# Side-chain substitutions in an antibody Fv against BPUM_0095

The site on BPUM_0095, an RNA-binding protein from Bacillus pumilus, poses a mixed chemical problem. Its strands offer backbone groups for hydrogen bonding, while aliphatic side chains lie close to lysines and carboxylates. A binder has to cover the nonpolar surface while compensating the polar groups for the water it displaces.

Target sequence: MSYDKVSQAQSIIIGTKQTVKALKRDSVKEIVVAKDADPALTASVTKLAQEKGVDILVVDSMKKLGKACGIEVGAAAVAIML

Starting Fv: VH: QVQLQESGPGLVKPSETLSLTCTVSGFSISSYTLHWVRQAPGKGLEWLGVIWPSGTPKYNTPFTSRLTISVDTSKNQFSLKLSSVTAADTAVYYCARSFYRALDHWGQGTLVTVSS VL: EIVLTQSPDFQSVTPKEKVTITCRASQSVKNLLHWYQQKPDQSPKLLIKHASTLESGIPSRFSGSGSGTDFTLTINSLEAEDAATYYCQQNYRALQTFGQGTKLEIK

Predicted starting complex, target first:
């Protein structure tokens, strides 16, 4: 369910720094954050998304989120682009 | 199946607090961004506010002093409280889920009448 | 606040006609403009998201276009069941707004 939305998305940005950049450009329709990620890593992304009115989807695992993105490492945050 | 259902008193006296609950099924409220919208009889849709999975709300400007949106994750419910109501707050109240920034699922709505 | 102004407020239409409804935003909302249909005594229903993407299950006679400030909902060959009120909605920023609505009646 939640991970399918990432794996089926046409355009994604992976990583907290890159997600922040995408949010600042107003080019994001949703961010996905992993519940098991370090809160310090995801706090600024979450705050900016709320400020911008962007939806947040919470998933349970960095490992599964990374796999949904097609990478061999975990992902703390992903942006689904417009 | 994704479902949202509003519940609460249909009649509220002026100056009191309107209190509604949205019960959801088919998804966890701790995973999705959720909204309240209302519609006065014969009028258009008015966005009231949003709540993110963290429990952080944001309210439409005219309501910031009177509106509280909160979640109860153990019951898979989120709620609306609107204080100091007047006849102008008479409306059908909808809860809705957003996905990709669009409101893709709505409750059936519940009419709340503010009358003495 | 971003104001959305729909035109017309009301239109009486004949089945099989092409119907065009407009929504103008007071400032750019890029493509973050969505259309909803509301039939009498029913909840709103999402038709089109992101200006032009048809929601799953919505008939292909509905289409949307535009970006920035000027948006159009088109019903290509109106059906009787399309009698409803149509709302545009933006969420470019956290403070979201709806247009005032456009009511279509069949004549």
């Amino acid at each position: 369910m939640s991970y399918d939305k990432v794996s089926q998305a046409q355009s994604i940005i992976i990583g907290t720094k890159q997600t922040v950049k995408a949010l600042k450009r107003d080019s994001v329709k949703e961010i996905v954050v992993a519940k098991d990620a370090d809160p310090a890593l995801t706090a600024s992304v979450t705050k900016l998304a709320q400020e911008k009115g962007v939806d947040i989807l919470v998933v349970d695992s960095m490992k599964k989120l990374g796999k949904a993105c097609g990478i061999e490492v975990g992902a703390a945050a992903v942006a689904i682009m417009l | 199946q994704v479902q949202l259902q509003e519940s609460g008193p249909g009649l509220v006296k002026p100056s009191e607090t309107l209190s509604l609950t949205c019960t959801v099924s088919g998804f966890s409220i701790s995973s999705y961004t959720l909204h309240w919208v209302r519609q006065a009889p014969g009028k258009g849709l008015e966005w009231l506010g949003v709540i993110w999975p963290s429990g952080t709300p944001k309210y439409n400007t005219p309501f910031t002093s009177r509106l509280t949106i909160s979640v109860d994750t153990s019951k898979n419910q989120f709620s609306l409280k609107l204080s100091s109501v007047t006849a102008a707050d008479t409306a059908v109240y909808y809860c809705a889920r957003s996905f990709y920034r669009a409101l893709d699922h709505w409750g059936q709505g519940t009419l709340v009448t503010v009358s003495s | 606040e971003i104001v959305l102004t729909q035109s017309p407020d009301f239109q009486s239409v004949t089945p099989k006609e092409k119907v065009t409804i407009t929504c103008r935003a007071s400032q750019s909302v890029k493509n973050l403009l969505h259309w909803y249909q509301q039939k009498p005594d029913q909840s709103p229903k999402l038709l089109i998201k992101h200006a032009s993407t048809l929601e799953s299950g919505i008939p292909s006679r509905f289409s949307g276009s535009g970006s920035g400030t000027d948006f159009t909902l088109t019903i290509n060959s109106l059906e009787a069941e399309d009698a409803a009120t149509y709302y545009c909605q933006q969420n470019y920023r956290a403070l979201q707004t709806f247009g005032q609505g456009t009511k279509l009646e069949i004549k």

Nothing here is measured: all structures and effects on binding are model predictions. Numbering runs sequentially along each chain, without an antibody numbering scheme. Each step modifies the reference, the best design so far, which is initially the starting Fv.

## Step 1: heavy-chain Y32V and P53F, light-chain N31W

Heavy-chain Tyr32 rests against target Leu57, and heavy-chain Pro53 against target Ile56 and Val58. Light-chain Asn31 only grazes target Leu82. Predicted affinity after Y32V, P53F and N31W stands far below that of the reference.

The variant has no reliable pose. Shrinking one strand contact while enlarging another may spoil the fit, but the effects cannot be separated.

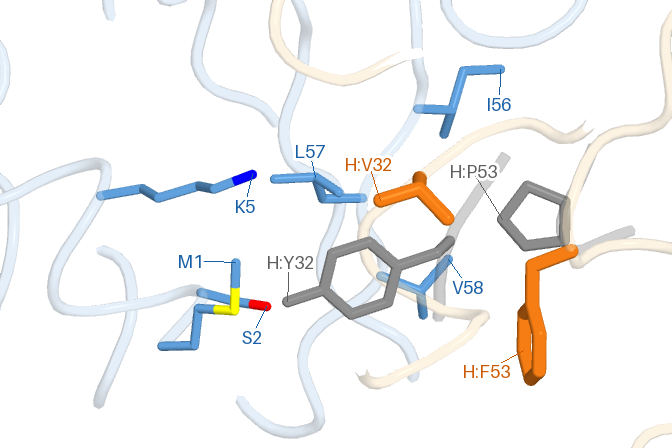
Heavy-chain P53F and Y32V near target Lys5, Ile56, Leu57 and Val58, with old side chains gray, new ones orange and target residues blue. Only one of the repeated predictions is pictured each time, with dashes for its possible hydrogen bonds; the text counts only contacts that most of the models share.

## Step 2: heavy-chain T33V and T56K

In CDR-H1, Thr33 touches target Asp55 and hydrogen-bonds to the target Ile56 backbone. In CDR-H2, Thr56 lies against target Gln50. With T33V and T56K, the predicted hold on the target is far looser.

No dependable structure emerges. Valine keeps threonine's shape but lacks its hydroxyl, a plausible cost, although the new lysine may also contribute.

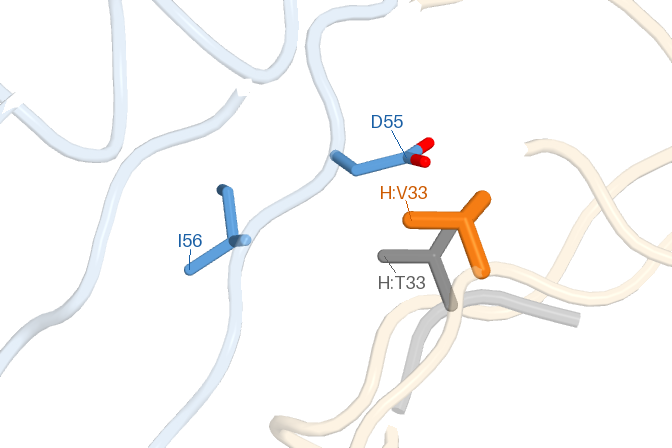
Heavy-chain T33V beside target Asp55 and Ile56.

## Step 3: heavy-chain P53N and A102G, light-chain R93K

Heavy-chain Pro53 covers target Ile56 and Val58, while heavy-chain Ala102 makes no lasting contact. Light-chain Arg93 forms a salt bridge with target Asp26 but sits near the like charge of target Lys52. Relative to the reference, these substitutions greatly weaken the computed association.

The new contacts are uncertain. Asparagine may suit the aliphatic patch poorly, and both removing proline and adding glycine could make the loops more flexible.

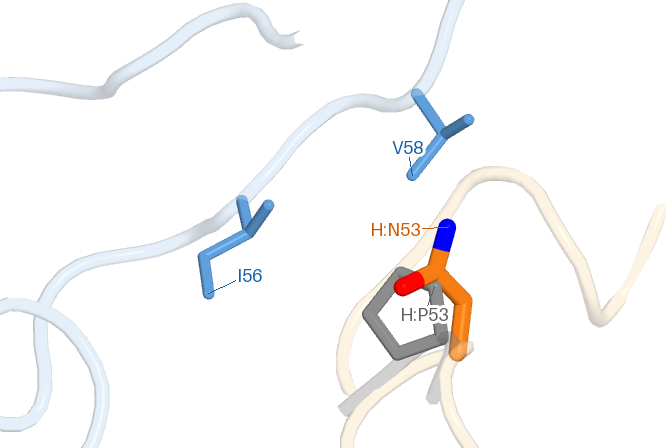
Heavy-chain P53N beside target Ile56 and Val58.

## Step 4: heavy-chain W52E and R101Y, light-chain A94K

Heavy-chain Trp52 spans target Gln50, Gly53 and Ile56 and hydrogen-bonds to the target Val54 backbone. Heavy-chain Arg101 lies along target Lys29 and Val54, bonding to the backbone of target Val28 and Lys52. Light-chain Ala94 skims target Gln50 through Gly53. Our model suggests that the substitutions severely hinder recognition.

The variant cannot be placed with confidence. Losing both the indole and the guanidinium probably removes substantial packing along with donors for target carbonyls.

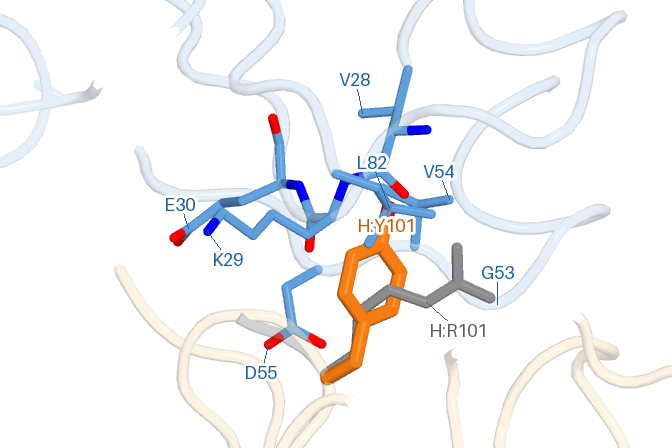
Heavy-chain R101Y, overlaid on the reference pose, near target Val28, Lys29, Val54 and Asp55.

## Step 5: heavy-chain T33N, S54A and R101W

Each outgoing heavy-chain residue hydrogen-bonds to the target: Thr33 and Arg101 to its backbone, and Ser54 to its Gln50. Computed affinity after T33N, S54A and R101W stands far below that of the reference.

No trustworthy pose identifies the cause. Backbone hydrogen bonds demand precise geometry, which asparagine and a rigid indole may fail to reproduce.

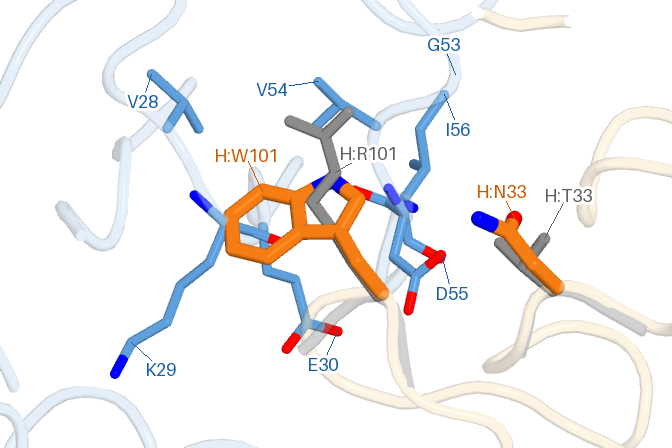
Heavy-chain R101W and T33N, overlaid on the reference pose, near target Val28, Lys29, Asp55 and Ile56.

## Step 6: heavy-chain S31K

Heavy-chain Ser31 bonds to the target Val58 backbone through both its main chain and its hydroxyl. With S31K, the predicted hold is neither clearly tighter nor looser, so serine stays.

Lysine keeps the main-chain bond, leans on target Val58 and forms a salt bridge with target Asp60. These gains may merely offset the lost hydroxyl bond and the cost of ordering a long side chain.

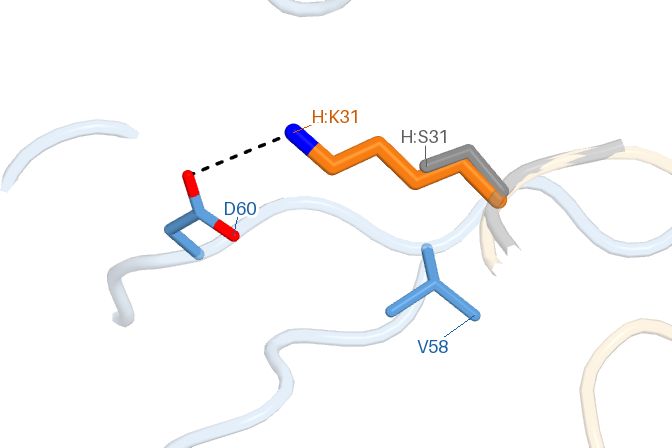
Heavy-chain S31K with target Val58 and Asp60.

## Step 7: heavy-chain Y100L and R101I

In CDR-H3, Tyr100 contacts target Lys29, Glu30 and Ile80 and bonds to the target Lys5 backbone. Its neighbour Arg101 reaches the backbone of target Val28 and Lys52. Relative to the reference, Y100L with R101I sharply weakens the predicted association.

The bound arrangement is unresolved. Neither new side chain can form hydrogen bonds, but this pair does not show which loss matters.

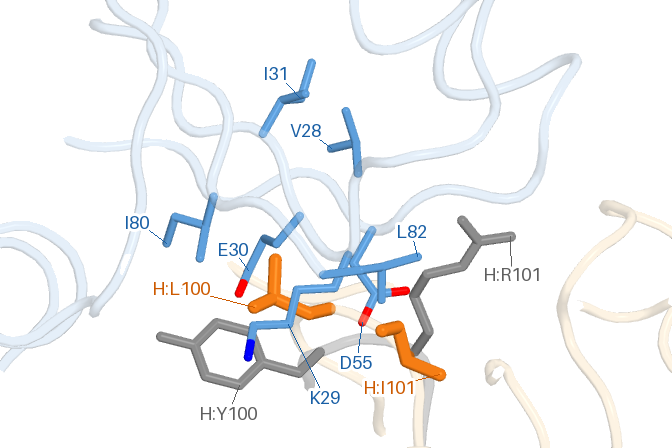
Heavy-chain Y100L and R101I, overlaid on the reference pose, near target Val28, Lys29, Glu30 and Ile80.

## Step 8: heavy-chain S30M and P53W

Heavy-chain Ser30 just brushes target Val58, whereas heavy-chain Pro53 sits against target Ile56 and Val58. Our model suggests that S30M with P53W strongly hinders recognition.

No convincing pose results. Phenylalanine, asparagine and tryptophan at heavy-chain position 53 all appear in poorly ranked variants, suggesting that compact proline fits best, though none is tested alone.

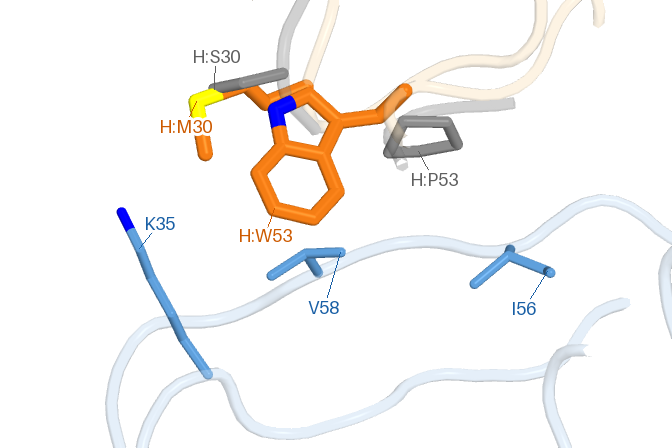
Heavy-chain P53W and S30M near target Lys35, Ile56 and Val58.

## Step 9: heavy-chain S54I, light-chain R93K

Heavy-chain Ser54 hydrogen-bonds to target Gln50, and light-chain Arg93 pairs with target Asp26. Predicted affinity after S54I and R93K stands above that of the reference, and both substitutions carry forward.

Heavy-chain Ile54 now reaches target Thr46 and Val58, spanning helix and strand. Heavy-chain Thr56 trades packing against target Gln50 for a main-chain hydrogen bond to it, and heavy-chain Arg101 releases the target Lys52 backbone. Light-chain Lys93 makes no salt bridge. Nonpolar burial by isoleucine is the likelier benefit, but it is not isolated.

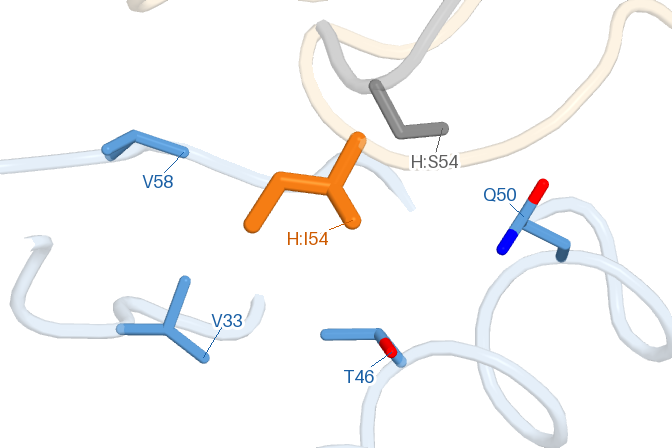
Heavy-chain S54I among target Val33, Thr46, Gln50 and Val58.

## Step 10: heavy-chain T33Y and F99D

Heavy-chain Thr33 meets the target strand at Asp55 and Ile56, while heavy-chain Phe99 rests on target Lys5. With T33Y and F99D, the modelled hold is much looser than that of the new reference.

The model settles on no clear pose. Tyrosine may crowd the strand, and aspartate could be repelled by target Glu30 and Asp55.

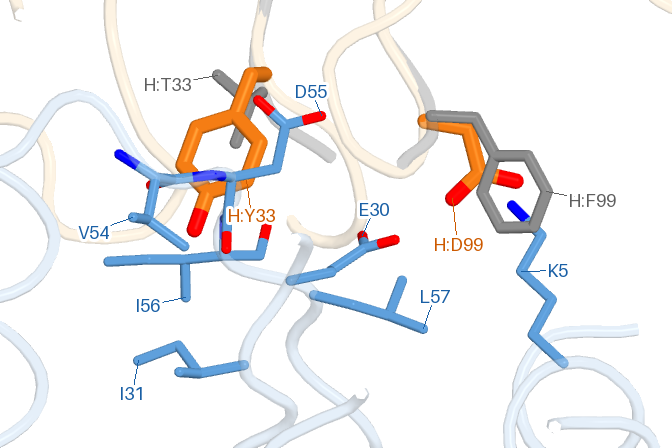
Heavy-chain T33Y and F99D, overlaid on the reference pose, near target Lys5, Glu30, Asp55 and Ile56.

## Step 11: heavy-chain T33S

This substitution removes only a methyl group from heavy-chain Thr33, which touches target Asp55 and bonds to the target Ile56 backbone. Relative to the reference, T33S greatly weakens the predicted association.

Serine bonds to target Asp55 instead. Heavy-chain Ser31 loses its bonds to target Val58, and heavy-chain Tyr32 leaves target Leu57, although heavy-chain Arg101 regains the target Lys52 backbone. The methyl probably orients the hydroxyl and keeps CDR-H1 seated. A need for both groups in a small space also fits the valine, asparagine and tyrosine variants.

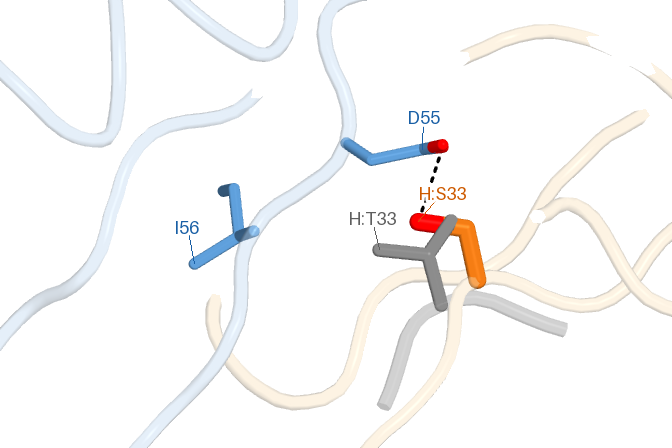
Heavy-chain T33S beside target Asp55 and Ile56.

## Step 12: heavy-chain Y100S, light-chain K93R and L95Q

Heavy-chain Tyr100 covers target Lys29, Glu30 and Ile80 and bonds to the target Lys5 backbone. Light-chain Lys93 scarcely reaches target Lys52, and light-chain Leu95 has no persistent target contact. Our model suggests that these substitutions enhance recognition, and the variant becomes the reference.

Heavy-chain Ser100 still touches target Lys29, and its main chain bonds to target Glu30 and Asp55. Heavy-chain Phe99 gains contact with target Glu30. Light-chain Arg93 restores the salt bridge to target Asp26, while light-chain Gln95 finds no steady target partner. The bridge or an adjustment of CDR-H3 could explain the gain.

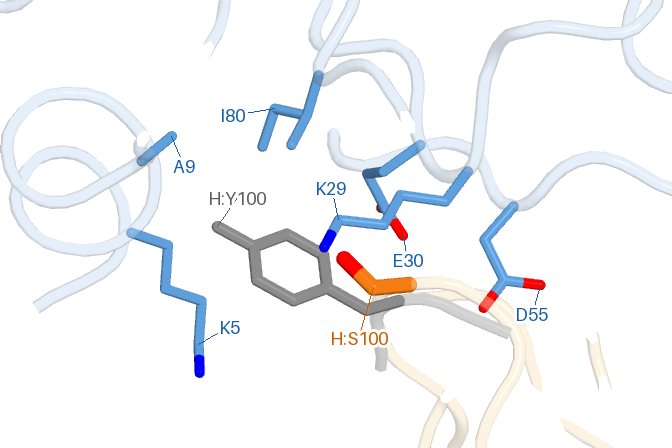
Heavy-chain Y100S near target Lys5, Lys29, Glu30, Asp55 and Ile80.

## Step 13: heavy-chain Y32N

In this reference, heavy-chain Tyr32 lies against target Lys5 and Leu57. Predicted affinity after Y32N stands below that of the reference, so tyrosine stays.

Asparagine only grazes target Ile56 and Leu57. Heavy-chain Phe99 shifts from target Glu30 to Leu57, and heavy-chain Ser100 bonds to target Lys5. These adjustments apparently cannot replace the ring's broad surface, which valine in step 1 also lacks.

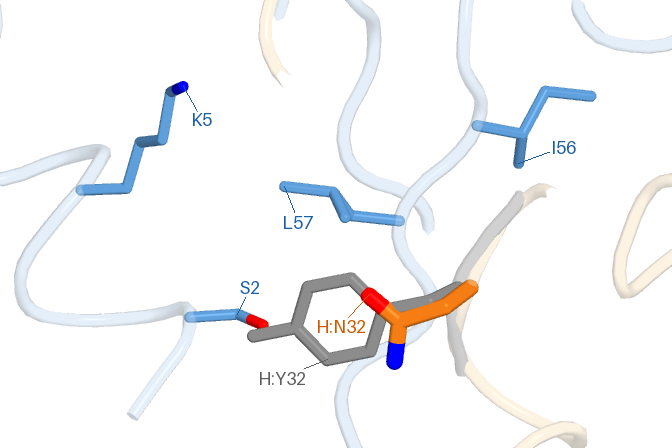
Heavy-chain Y32N near target Ser2, Lys5, Ile56 and Leu57.

## Step 14: heavy-chain S100L

Heavy-chain Ser100 touches target Lys29 and bonds through its main chain to target Glu30 and Asp55. With S100L, the predicted hold is tighter, and leucine carries forward.

Leucine preserves those interactions and adds contact with target Ile80, so nonpolar burial is the likely gain. Tyrosine also reaches that residue, but the two are never compared alone. The loss in step 7 now seems more attributable to heavy-chain R101I, although the backgrounds differ.

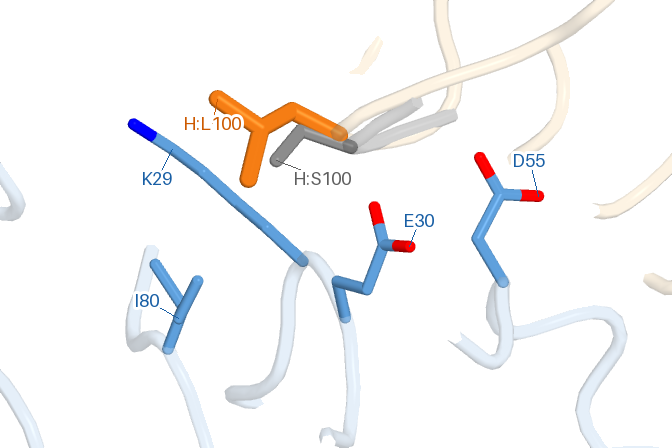
Heavy-chain S100L with target Lys29, Glu30, Asp55 and Ile80.

## Step 15: heavy-chain F99N

Heavy-chain Phe99 contacts target Lys5 and Glu30, and its main chain bonds to target Asp55. Relative to the reference, F99N leaves the computed association essentially unaltered, and phenylalanine stays.

Asparagine replaces those contacts with a hydrogen bond to target Lys5. Heavy-chain Leu100 spreads onto target Lys5 and Glu30, while heavy-chain Tyr32 loses contact with that lysine. The exchanges plausibly cancel.

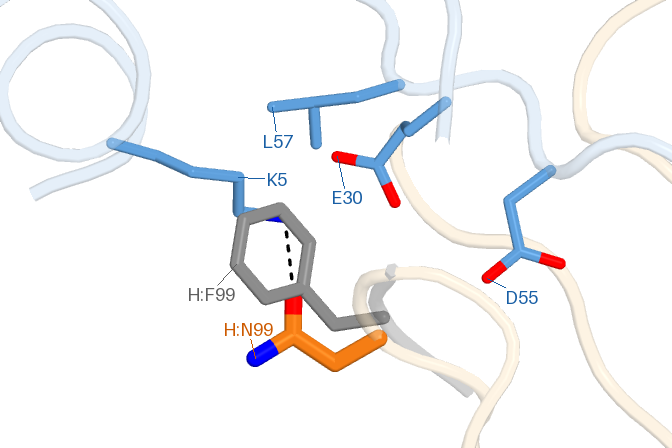
Heavy-chain F99N near target Lys5, Glu30, Asp55 and Leu57.

## Heavy-chain S54I and Y100L with light-chain L95Q

The step 14 variant ranks best overall, with a confidently modelled interface and predicted binding far better than that of the start. It carries these three net substitutions, and light-chain position 93 is again arginine.

Final Fv: VH: QVQLQESGPGLVKPSETLSLTCTVSGFSISSYTLHWVRQAPGKGLEWLGVIWPIGTPKYNTPFTSRLTISVDTSKNQFSLKLSSVTAADTAVYYCARSFLRALDHWGQGTLVTVSS VL: EIVLTQSPDFQSVTPKEKVTITCRASQSVKNLLHWYQQKPDQSPKLLIKHASTLESGIPSRFSGSGSGTDFTLTINSLEAEDAATYYCQQNYRAQQTFGQGTKLEIK

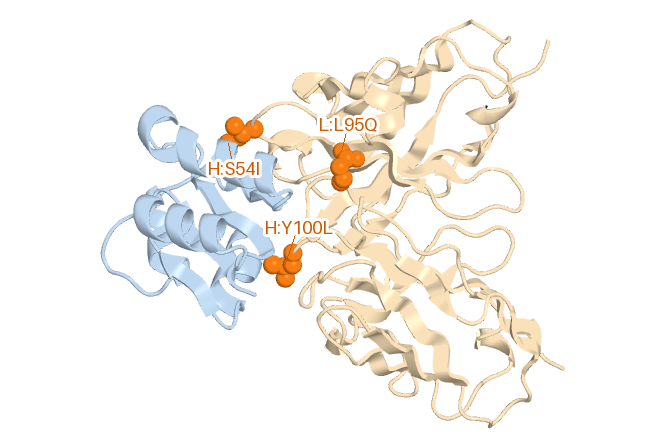
The final complex, with the target pale blue, the binder pale orange and side chains that differ from the start as orange spheres.

## What this target wants from a binder

The predictions favor a binder that follows the target backbone from Val54 to Val58 with hydrogen bonds and covers the nonpolar surface alongside. Single substitutions give the clearest evidence, all in the heavy chain: threonine over serine at 33, tyrosine over asparagine at 32, and leucine over serine at 100.

Combined substitutions support, less directly, heavy-chain Trp52 for broad packing, compact Pro53, aliphatic Ile54, and Arg101 as a long donor to the target backbone. They likewise favor light-chain Arg93 opposite target Asp26. Heavy-chain position 31 tolerates lysine and position 99 tolerates asparagine, without predicted gain.

The predictions argue against reshaping heavy-chain Thr33 or shrinking its neighbour Tyr32. More tentatively, they disfavor bulky or polar residues at heavy-chain 53, acids at heavy-chain 52 or 99, and aromatic or aliphatic replacements for heavy-chain Arg101.